Scientist: The target is the sulfurtransferase complex subunit TusB from a Deltaproteobacteria bacterium: MGTLFIFSKSPWIRRDMETWLPRVGENDQVMLIQDAVLALKKGSAAGISGRLSALRGRLWALEADLAARGLGPGGASVVDYAGAVELIAQARRVLAL

The starting antibody Fv, numbered sequentially along each chain, is: VH: QVQLVQSGAEVKKPGSSVKVSCKASGGTSNVVLTSWVRQAPGQGLEWMGWIFPLFSYANYAQKFQGRVIITADESSNTAYMELNSLKSEDTAVYYCAKSSAEQTGGEVTLRDNGLDIWGQGTMVTVSS VL: DIVLTQTPLSLPVSLGDQASISCRSSQSLLNSNGNTYLHWYLQKPGQSPKLLIYKVSNRASGVPDRFSGSGSGTDFTLKISRVEAEDLGVYFCSQIDQSLIITFGAGTKLELK

A model of the two together, with the target as the first chain:
């Protein structure tokens, strides 16, 4: 309904999530793709894990990217490509970060 | 600014295939869809499908499902549209098009601005 | 698929005339996110289409203020307050639905009497 935030870079290499997660509002959604799914790995990006936990029900991870990296979903809901398109189509605005 | 440059005109026989290229220059985002639209002589615009380059994921208009393949090569910023089993009614100008995207702050608008960047068109003539 | 019906299909004008083009959709274009993704394009002879109006009423960059768009739900209108020679060509409405499927109206040819 609101803004869809798409993160694609590793939180280990980039500070995008530190910058933008505080700006995610109640009606916003977050989708992790590519190396950003590494944020769901246990023990990674400690400063970010609390903010990701607060997004339960509004946090998504792309199935193909989890599978490619041998990761489980953590606290994220999982989407395939068709589901990712649906999230994009429903958003008022998309921020690719 | 972003420009889309398409491959040159083609003359094809019925039953053959055509593959049209669309190269983006001037800095484009891989989260912005590339659409393919065709126009038969004297006719209107017909959307064929798009590709989401970030995922290499394509979706097609129902009319073209099974005959069209849309792909992208991210390393060369080039999208491709292949139309198979050509018929005379496939004679048309084929366009690639996309929305402009602003990368400042990471914002990408997939549909707010419509299709504001168009290639020059590729004439495909199918003659028996 | 959402069908867009444009009227008229041909609109003969004199320069300086006011022109009005209608686009009617087979179902409401109001997206669940509150936006309406109804766009207008102009295609001049021998050229690619060019975006003119996006999201019902917003003029694209470089589009003169004599062009205006309006409407909601299923009924939309493009108006030109004073037609100039550079405005001649074919006008298309289009929509983008909630699955990102695009459809176009059949076009309205704006031409000299």
């Amino acid at each position: 309904m609101g803004t869809l935030f798409i993160f694609s870079k590793s939180p280990w290499i980039r500070r995008d999530m530190e910058t933008w997660l505080p700006r995610v509002g109640e009606n916003d959604q977050v989708m992790l793709i590519q190396d950003a799914v590494l944020a769901l790995k246990k023990g990674s990006a400690a400063g970010i894990s609390g903010r990701l936990s607060a997004l339960r029900g509004r946090l998504w991870a792309l199935e193909a990217d989890l599978a490619a990296r041998g990761l489980g979903p953590g606290g994220a809901s999982v989407v395939d490509y068709a589901g990712a398109v649906e999230l994009i189509a429903q958003a008022r605005r998309v921020l690719a970060l | 600014q972003v420009q889309l440059v398409q491959s040159g005109a083609e003359v094809k026989k019925p039953g053959s295939s055509v593959k049209v290229s669309c190269k983006a220059s001037g800095g484009t985002s891989n989260v912005v869809l590339t659409s393919w639209v065709r126009q038969a002589p004297g006719q209107g615009l017909e959307w064929m499908g798009w590709i989401f380059p970030l995922f290499s994921y394509a979706n097609y208009a129902q009319k073209f499902q099974g005959r069209v393949i849309i792909t992208a090569d991210e390393s060369s910023n080039t999208a491709y549209m292949e139309l198979n089993s050509l018929k005379s009614e496939d004679t048309a100008v084929y366009y690639c098009a996309k929305s402009s995207a602003e990368q400042t702050g990471g914002e990408v608008t997939l549909r707010d601005n419509g299709l504001d960047i168009w290639g020059q068109g590729t004439m495909v003539t199918v003659s028996s | 698929d959402i069908v867009l019906t444009q009227t008229p299909l041909s609109l003969p004008v004199s320069l300086g005339d006011q022109a009005s083009i209608s686009c009617r959709s087979s179902q409401s274009l109001l997206n669940s996110n509150g936006n309406t993704y109804l766009h207008w394009y102009l295609q001049k002879p021998g050229q690619s289409p060019k975006l003119l109006i996006y999201k019902v009423s917003n003029r694209a960059s470089g589009v003169p203020d004599r062009f205006s768009g309006s409407g909601s739900g299923t009924d939309f209108t493009l108006k030109i307050s004073r037609v100039e020679a550079e405005d001649l060509g074919v006008y298309f409405c289009s929509q983008i639905d909630q699955s990102l499927i695009i459809t176009f109206g059949a076009g309205t040819k704006l031409e000299l009497k």

How does it sit?

Colleague: Nothing here is measured in a lab; both the structures and the effects of replacements are computed. In heavy-chain CDR-H2, Trp50, Phe52, Leu54, Phe55 and Tyr57 cover a largely hydrophobic target patch of Ile33, Leu62, Tyr81, Ala84, Val85 and Ile88. Heavy-chain Glu107 forms a salt bridge with target Arg93. Light-chain Leu100 rests on target Val85 and Ala89, while light-chain Asn33 hydrogen-bonds with target Ala91 and Arg92.

Scientist: Would heavy-chain L54D be a step backward?

Colleague: Yes, predicted binding worsens sharply. Leu54 lies against target Ile33, whereas the aspartate variant has no reliable pose. Burying a charge against that hydrocarbon side chain is probably costly.

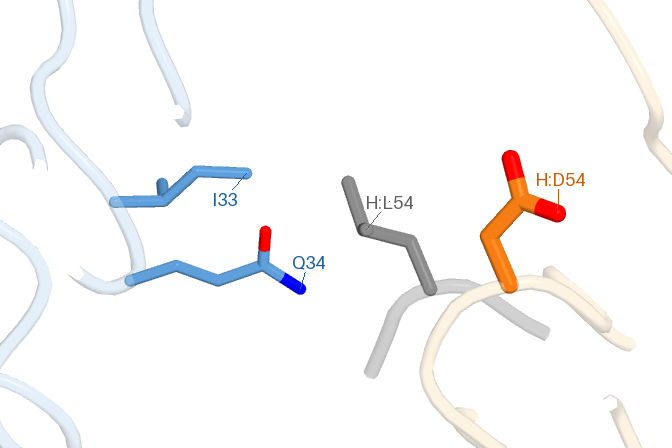
Heavy-chain L54D near target Ile33 and Gln34, overlaid on the earlier pose, with the old side chain gray, the new orange and target residues blue. Throughout, dashed lines are the polar contacts of just the one model drawn; only those that persist from model to model count as bonds in the text.

Scientist: What is the impact of light-chain N35W?

Colleague: Predicted binding strength increases. Asn35 only grazes target Arg92, but tryptophan packs against it, as a broad aromatic ring suits arginine. Hydrogen bonds also appear from the heavy-chain Leu54 backbone to target Gln34, and from light-chain Asn31 to the target Ala89 backbone. This becomes the parent sequence.

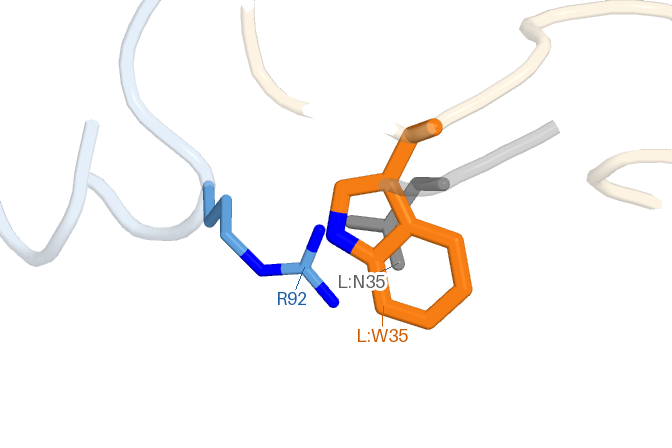
Light-chain N35W beside target Arg92.

Scientist: Is light-chain N33T worse than the parent sequence?

Colleague: Yes, it is predicted to be worse. Asn33 hydrogen-bonds with target Gln90, Ala91 and Arg92, where a helix ends in a loop. Threonine keeps only packing on Gln90, probably lacking the amide's reach. The pose shifts, and heavy-chain Trp50 and Tyr57 leave target Val85.

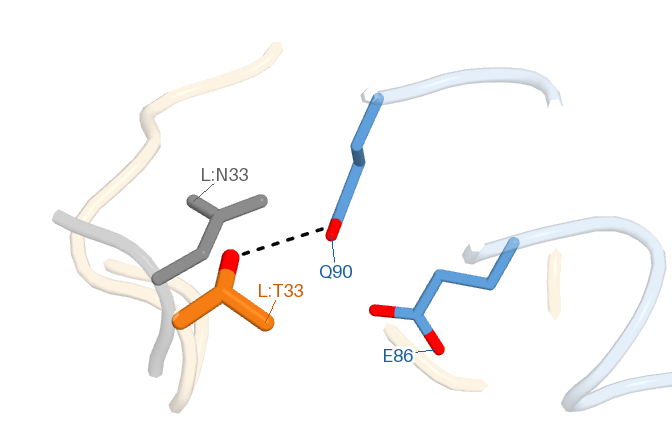
Light-chain N33T near target Glu86 and Gln90, with the old binder overlaid on the new pose.

Scientist: Would heavy-chain L54S set the binder back?

Colleague: Yes, modelled binding worsens, though less than with aspartate. Serine keeps the backbone bond to target Gln34 but loses the packing on Ile33, suggesting that leucine's hydrophobic bulk matters.

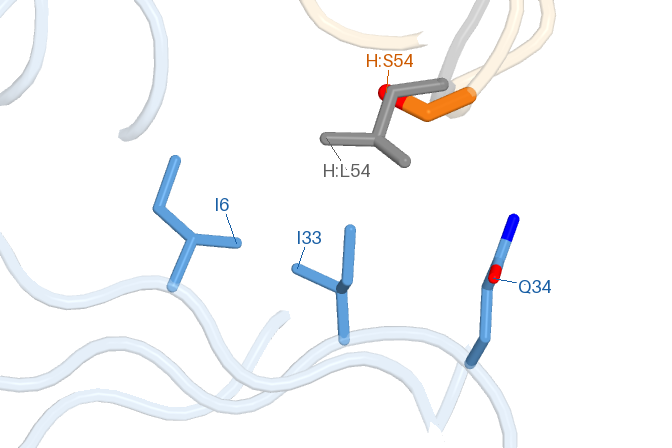
Heavy-chain L54S near target Ile6, Ile33 and Gln34.

Scientist: How does light-chain D97R affect binding?

Colleague: Predicted strength is essentially unaffected. Asp97 in CDR-L3 just brushes target Ala89, and arginine finds no lasting partner, so charge seems unimportant here. The parent sequence stays.

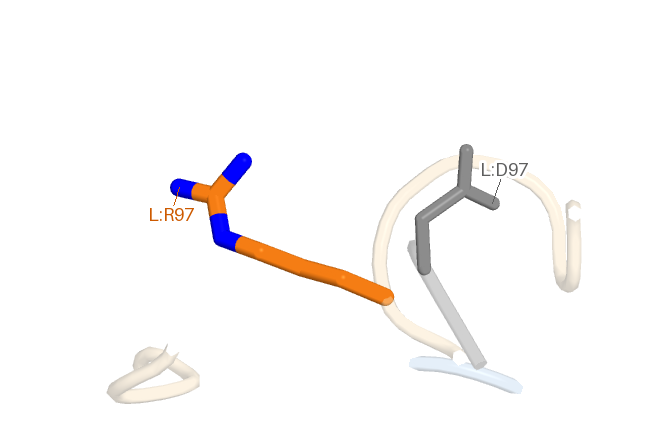
Light-chain D97R, with no target residue close enough to draw.

Scientist: Does heavy-chain Y57T bind less well than the parent sequence?

Colleague: Yes, far less well in the prediction, with no dependable pose. Tyr57 spans target Tyr81 and Val85, a helical turn apart, and threonine is probably too small to cover them.

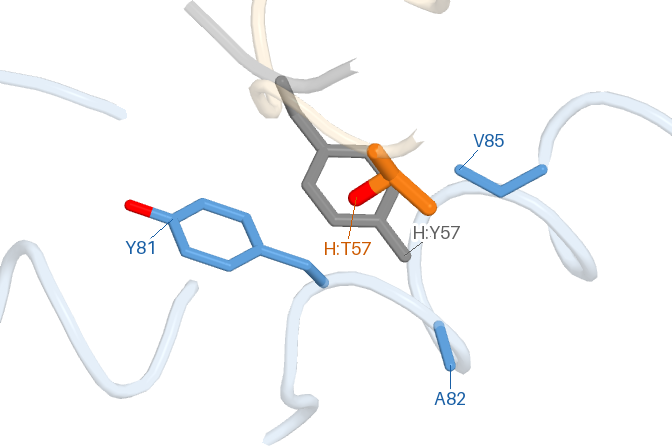
Heavy-chain Y57T near target Tyr81, Ala82 and Val85.

Scientist: Would heavy-chain F52W be a step backward?

Colleague: Yes, predicted binding worsens. Both rings pack on target Ile88, but with tryptophan, heavy-chain Phe55 loses target Ala84 and heavy-chain Tyr57 loses Val85. The larger ring may crowd its neighbors.

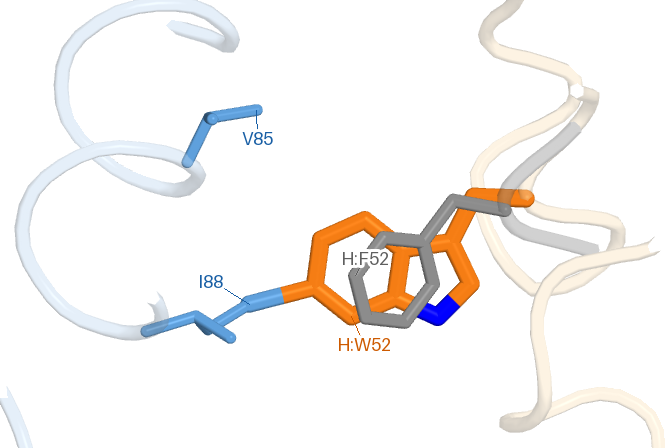
Heavy-chain F52W near target Val85 and Ile88.

Scientist: What is the impact of heavy-chain F55H with light-chain N31R, D97N and Q98F?

Colleague: Predicted strength falls steeply, and no pose is trustworthy. Heavy-chain Phe55 sits among target Ile33, Leu62, Tyr81, Ala84 and Ile88, which may disfavor polar histidine. Light-chain Asn31's bond to target Ala89 is also at stake, while Asp97 and Gln98 hardly meet the target. No single replacement can be blamed.

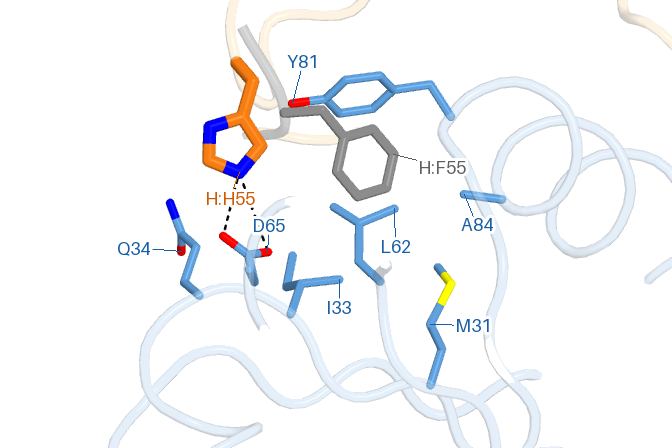
Heavy-chain F55H amid target residues including Ile33, Leu62, Tyr81 and Ala84.

Scientist: Is heavy-chain G106E worse than the parent sequence?

Colleague: No, it is predicted to be better. Gly106 in CDR-H3 has no consistent contact, whereas glutamate forms a salt bridge with target Arg14, plausibly anchoring the loop. It joins the parent sequence.

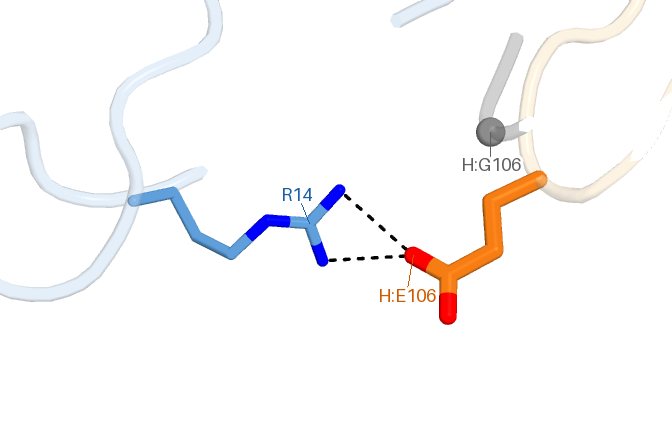
Heavy-chain G106E beside target Arg14.

Scientist: Would reverting with light-chain W35N be a step backward?

Colleague: Yes, a large one in the prediction. Packing on target Arg92 dwindles to a graze, and light-chain Asn31 loses its bond to target Ala89. This supports the tryptophan's value.

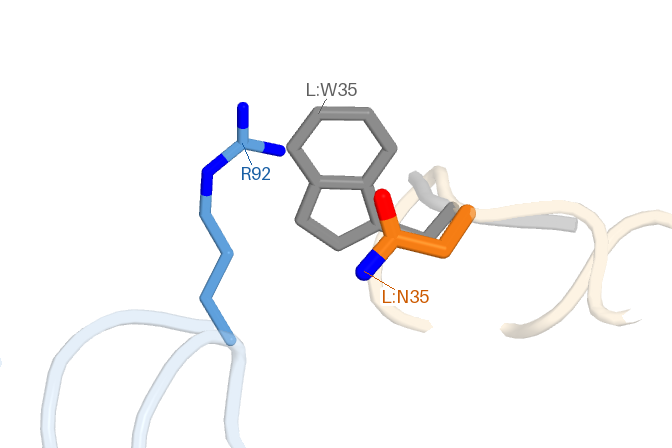
Light-chain W35N beside target Arg92.

Scientist: What about the effect of heavy-chain L54Y, Y57V and L110W with light-chain N31W?

Colleague: Computed binding strength drops sharply, leaving no credible pose. All four positions touch the target, including heavy-chain Leu110, which packs on and pairs backbones with target Val94. Losing the ring at heavy-chain 57 echoes Y57T, but the causes cannot be separated.

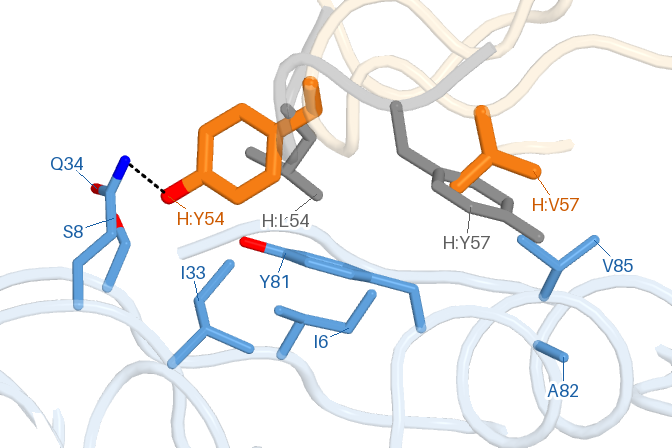
Heavy-chain L54Y and Y57V near target residues including Ile33, Gln34, Tyr81 and Val85.

Scientist: Is the heavy-chain F55Y, E107Y, T109F and L110R variant worse than the parent sequence?

Colleague: Yes, much worse by prediction. Tyr55 gains hydrogen bonds to target Gln34 and Asp65 but gives up Phe55's packing on Met31, Ile33, Ala84 and Ile88. CDR-H3 slips along the target strand: Tyr107 and Phe109 take over backbone bonds to Ala96 and Val94 from heavy-chain Val108 and Leu110. Arg110 lands near the like-charged target Arg93, and the Arg14 salt bridge disappears. Any of these could contribute.

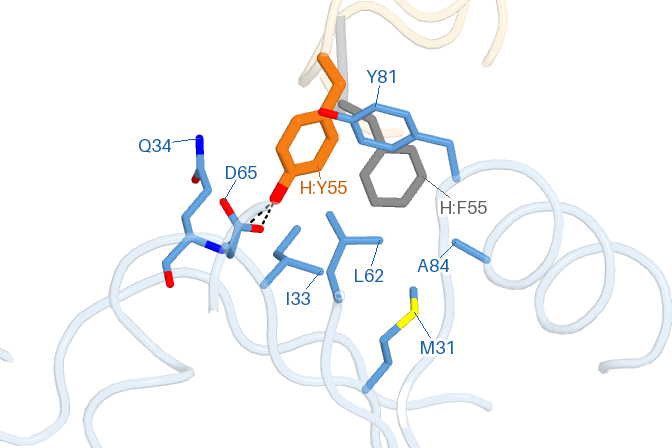
Heavy-chain F55Y amid target residues including Ile33, Gln34, Asp65 and Tyr81.

Scientist: Would heavy-chain Y57S with light-chain N31F, N33G and W35E be a setback?

Colleague: Yes, predicted binding worsens greatly, and no pose is convincing. The variant removes the ring over target Tyr81 and Val85, both amides that bond to the backbone from Ala89 to Ala91, and the ring on Arg92. The losses probably compound.

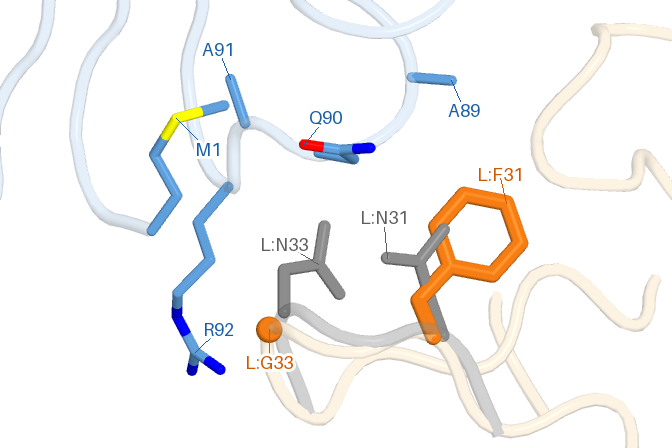
Light-chain N33G and N31F near target Met1 and Ala89 through Arg92, overlaid on the earlier pose.

Scientist: What is the impact of heavy-chain F52L, F55L and Y57F with light-chain S99F?

Colleague: Predicted strength increases, and all four enter the parent sequence. Heavy-chain Phe57 still covers target Tyr81 and Val85, so the hydroxyl looks dispensable. Light-chain Phe99 packs on target Glu86, which serine only skims. Yet heavy-chain Leu52 scarcely reaches target Ile88, and Leu55 keeps only Ile33 and Tyr81. The contacts do not fully explain the gain, and no one replacement earns the credit.

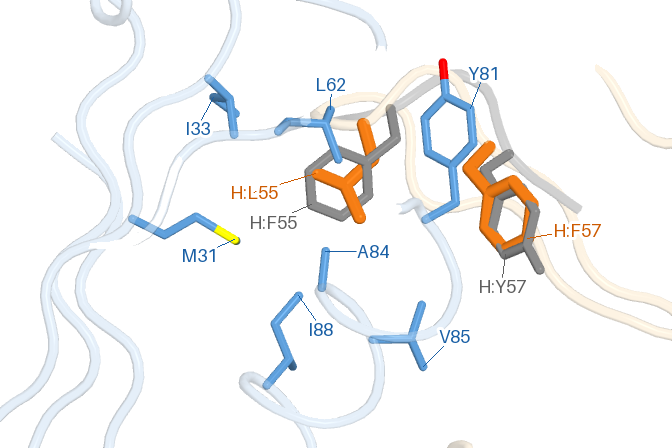
Heavy-chain F55L and Y57F near target residues including Ile33, Tyr81, Val85 and Ile88.

Scientist: Is heavy-chain E106Y worse than the parent sequence?

Colleague: Yes, it is modelled as worse. Tyrosine trades the salt bridge with target Arg14 for packing on Trp20 and Leu97 and a backbone bond to Ala96. Heavy-chain Val108 moves from target Ala96 to Val94, and this new alignment apparently does not repay the loss.

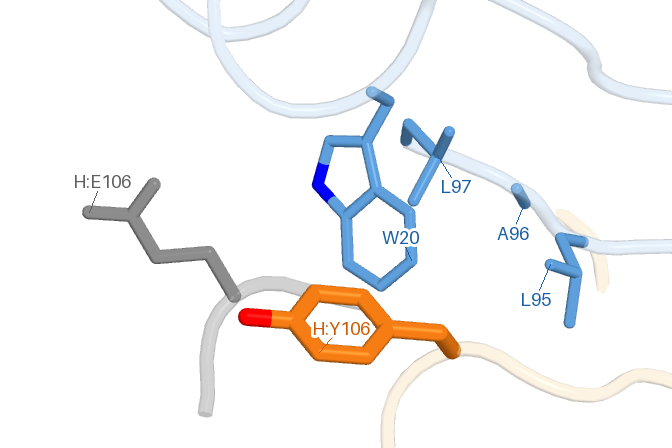
Heavy-chain E106Y near target Trp20, Leu95, Ala96 and Leu97, with the old binder overlaid on the new pose.

Scientist: Would light-chain D97T be a step backward?

Colleague: No, the prediction is more like standing still, so the parent sequence remains. Threonine loses aspartate's faint touch on target Ala89. The pose shifts, dropping the Arg14 salt bridge while heavy-chain Val31 and Leu52 gain target Val94 and Val85. Those changes may offset each other.

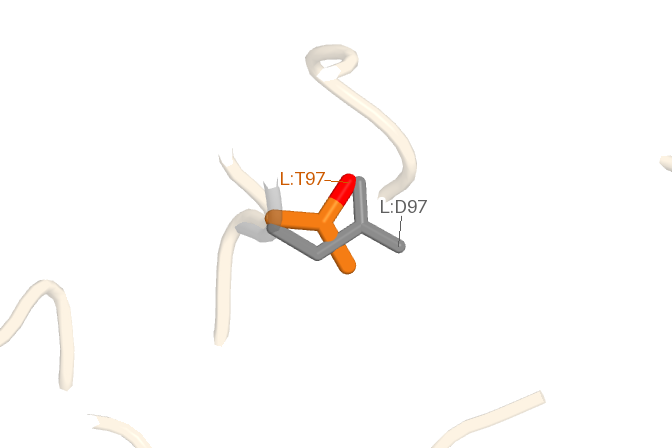
Light-chain D97T, with the old binder overlaid on the new pose and no target residue close enough to draw.

Scientist: How does heavy-chain E106F affect binding?

Colleague: Predicted strength decreases. Like tyrosine, phenylalanine leaves target Arg14 for Trp20 and Leu97, and the strand pairing slips. Both results suggest that this position prefers an acid to a ring.

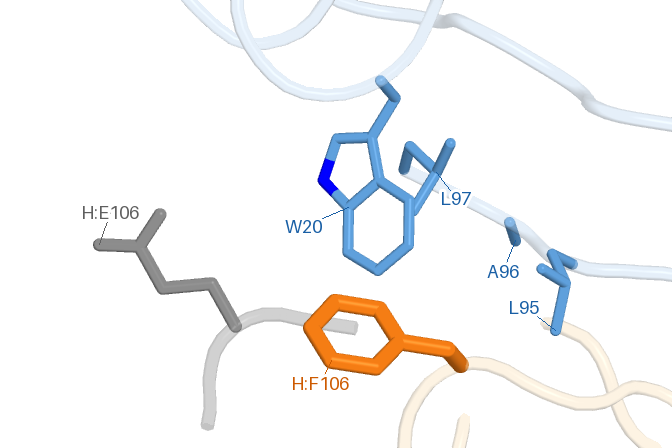
Heavy-chain E106F near target Trp20, Leu95, Ala96 and Leu97, with the old binder overlaid on the new pose.

Scientist: Which design is best overall?

Colleague: The one with heavy-chain F52L, F55L, Y57F and G106E plus light-chain N35W and S99F. It has a confidently modelled interface and is predicted to bind far better than the start: VH: QVQLVQSGAEVKKPGSSVKVSCKASGGTSNVVLTSWVRQAPGQGLEWMGWILPLLSFANYAQKFQGRVIITADESSNTAYMELNSLKSEDTAVYYCAKSSAEQTGEEVTLRDNGLDIWGQGTMVTVSS VL: DIVLTQTPLSLPVSLGDQASISCRSSQSLLNSNGWTYLHWYLQKPGQSPKLLIYKVSNRASGVPDRFSGSGSGTDFTLKISRVEAEDLGVYFCSQIDQFLIITFGAGTKLELK

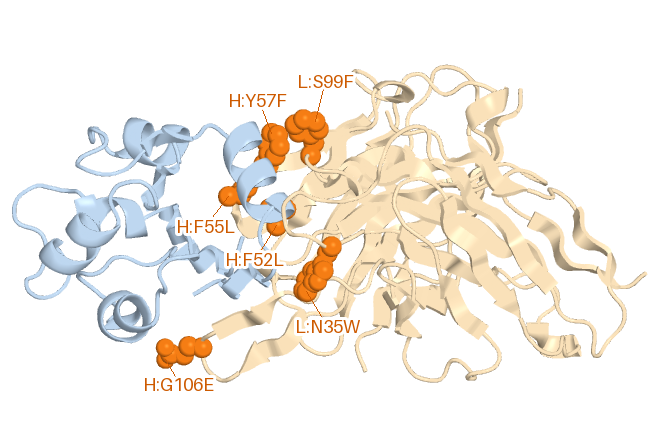
The final complex, with the target pale blue, the binder pale orange and side chains that differ from the start as orange spheres.

Scientist: So what does this target want from a binder?

Colleague: The predictions favor hydrophobic cover of target Ile33, Tyr81 and Val85: leucine at heavy-chain 54, a nonpolar residue at 55 and an aromatic ring at 57. They favor glutamate at heavy-chain 106 facing target Arg14, with heavy-chain 108 and 110 pairing backbones with target Ala96 and Val94. Around target Ala89 through Arg92, they favor asparagine at light-chain 33 and tryptophan at 35. Light-chain Asn31 and Phe99 also make contact, though neither is varied alone, while light-chain 97 tolerates change. They disfavor small polar or acidic residues at heavy-chain 54, short side chains at 57, tryptophan at 52 and aromatic rings at 106.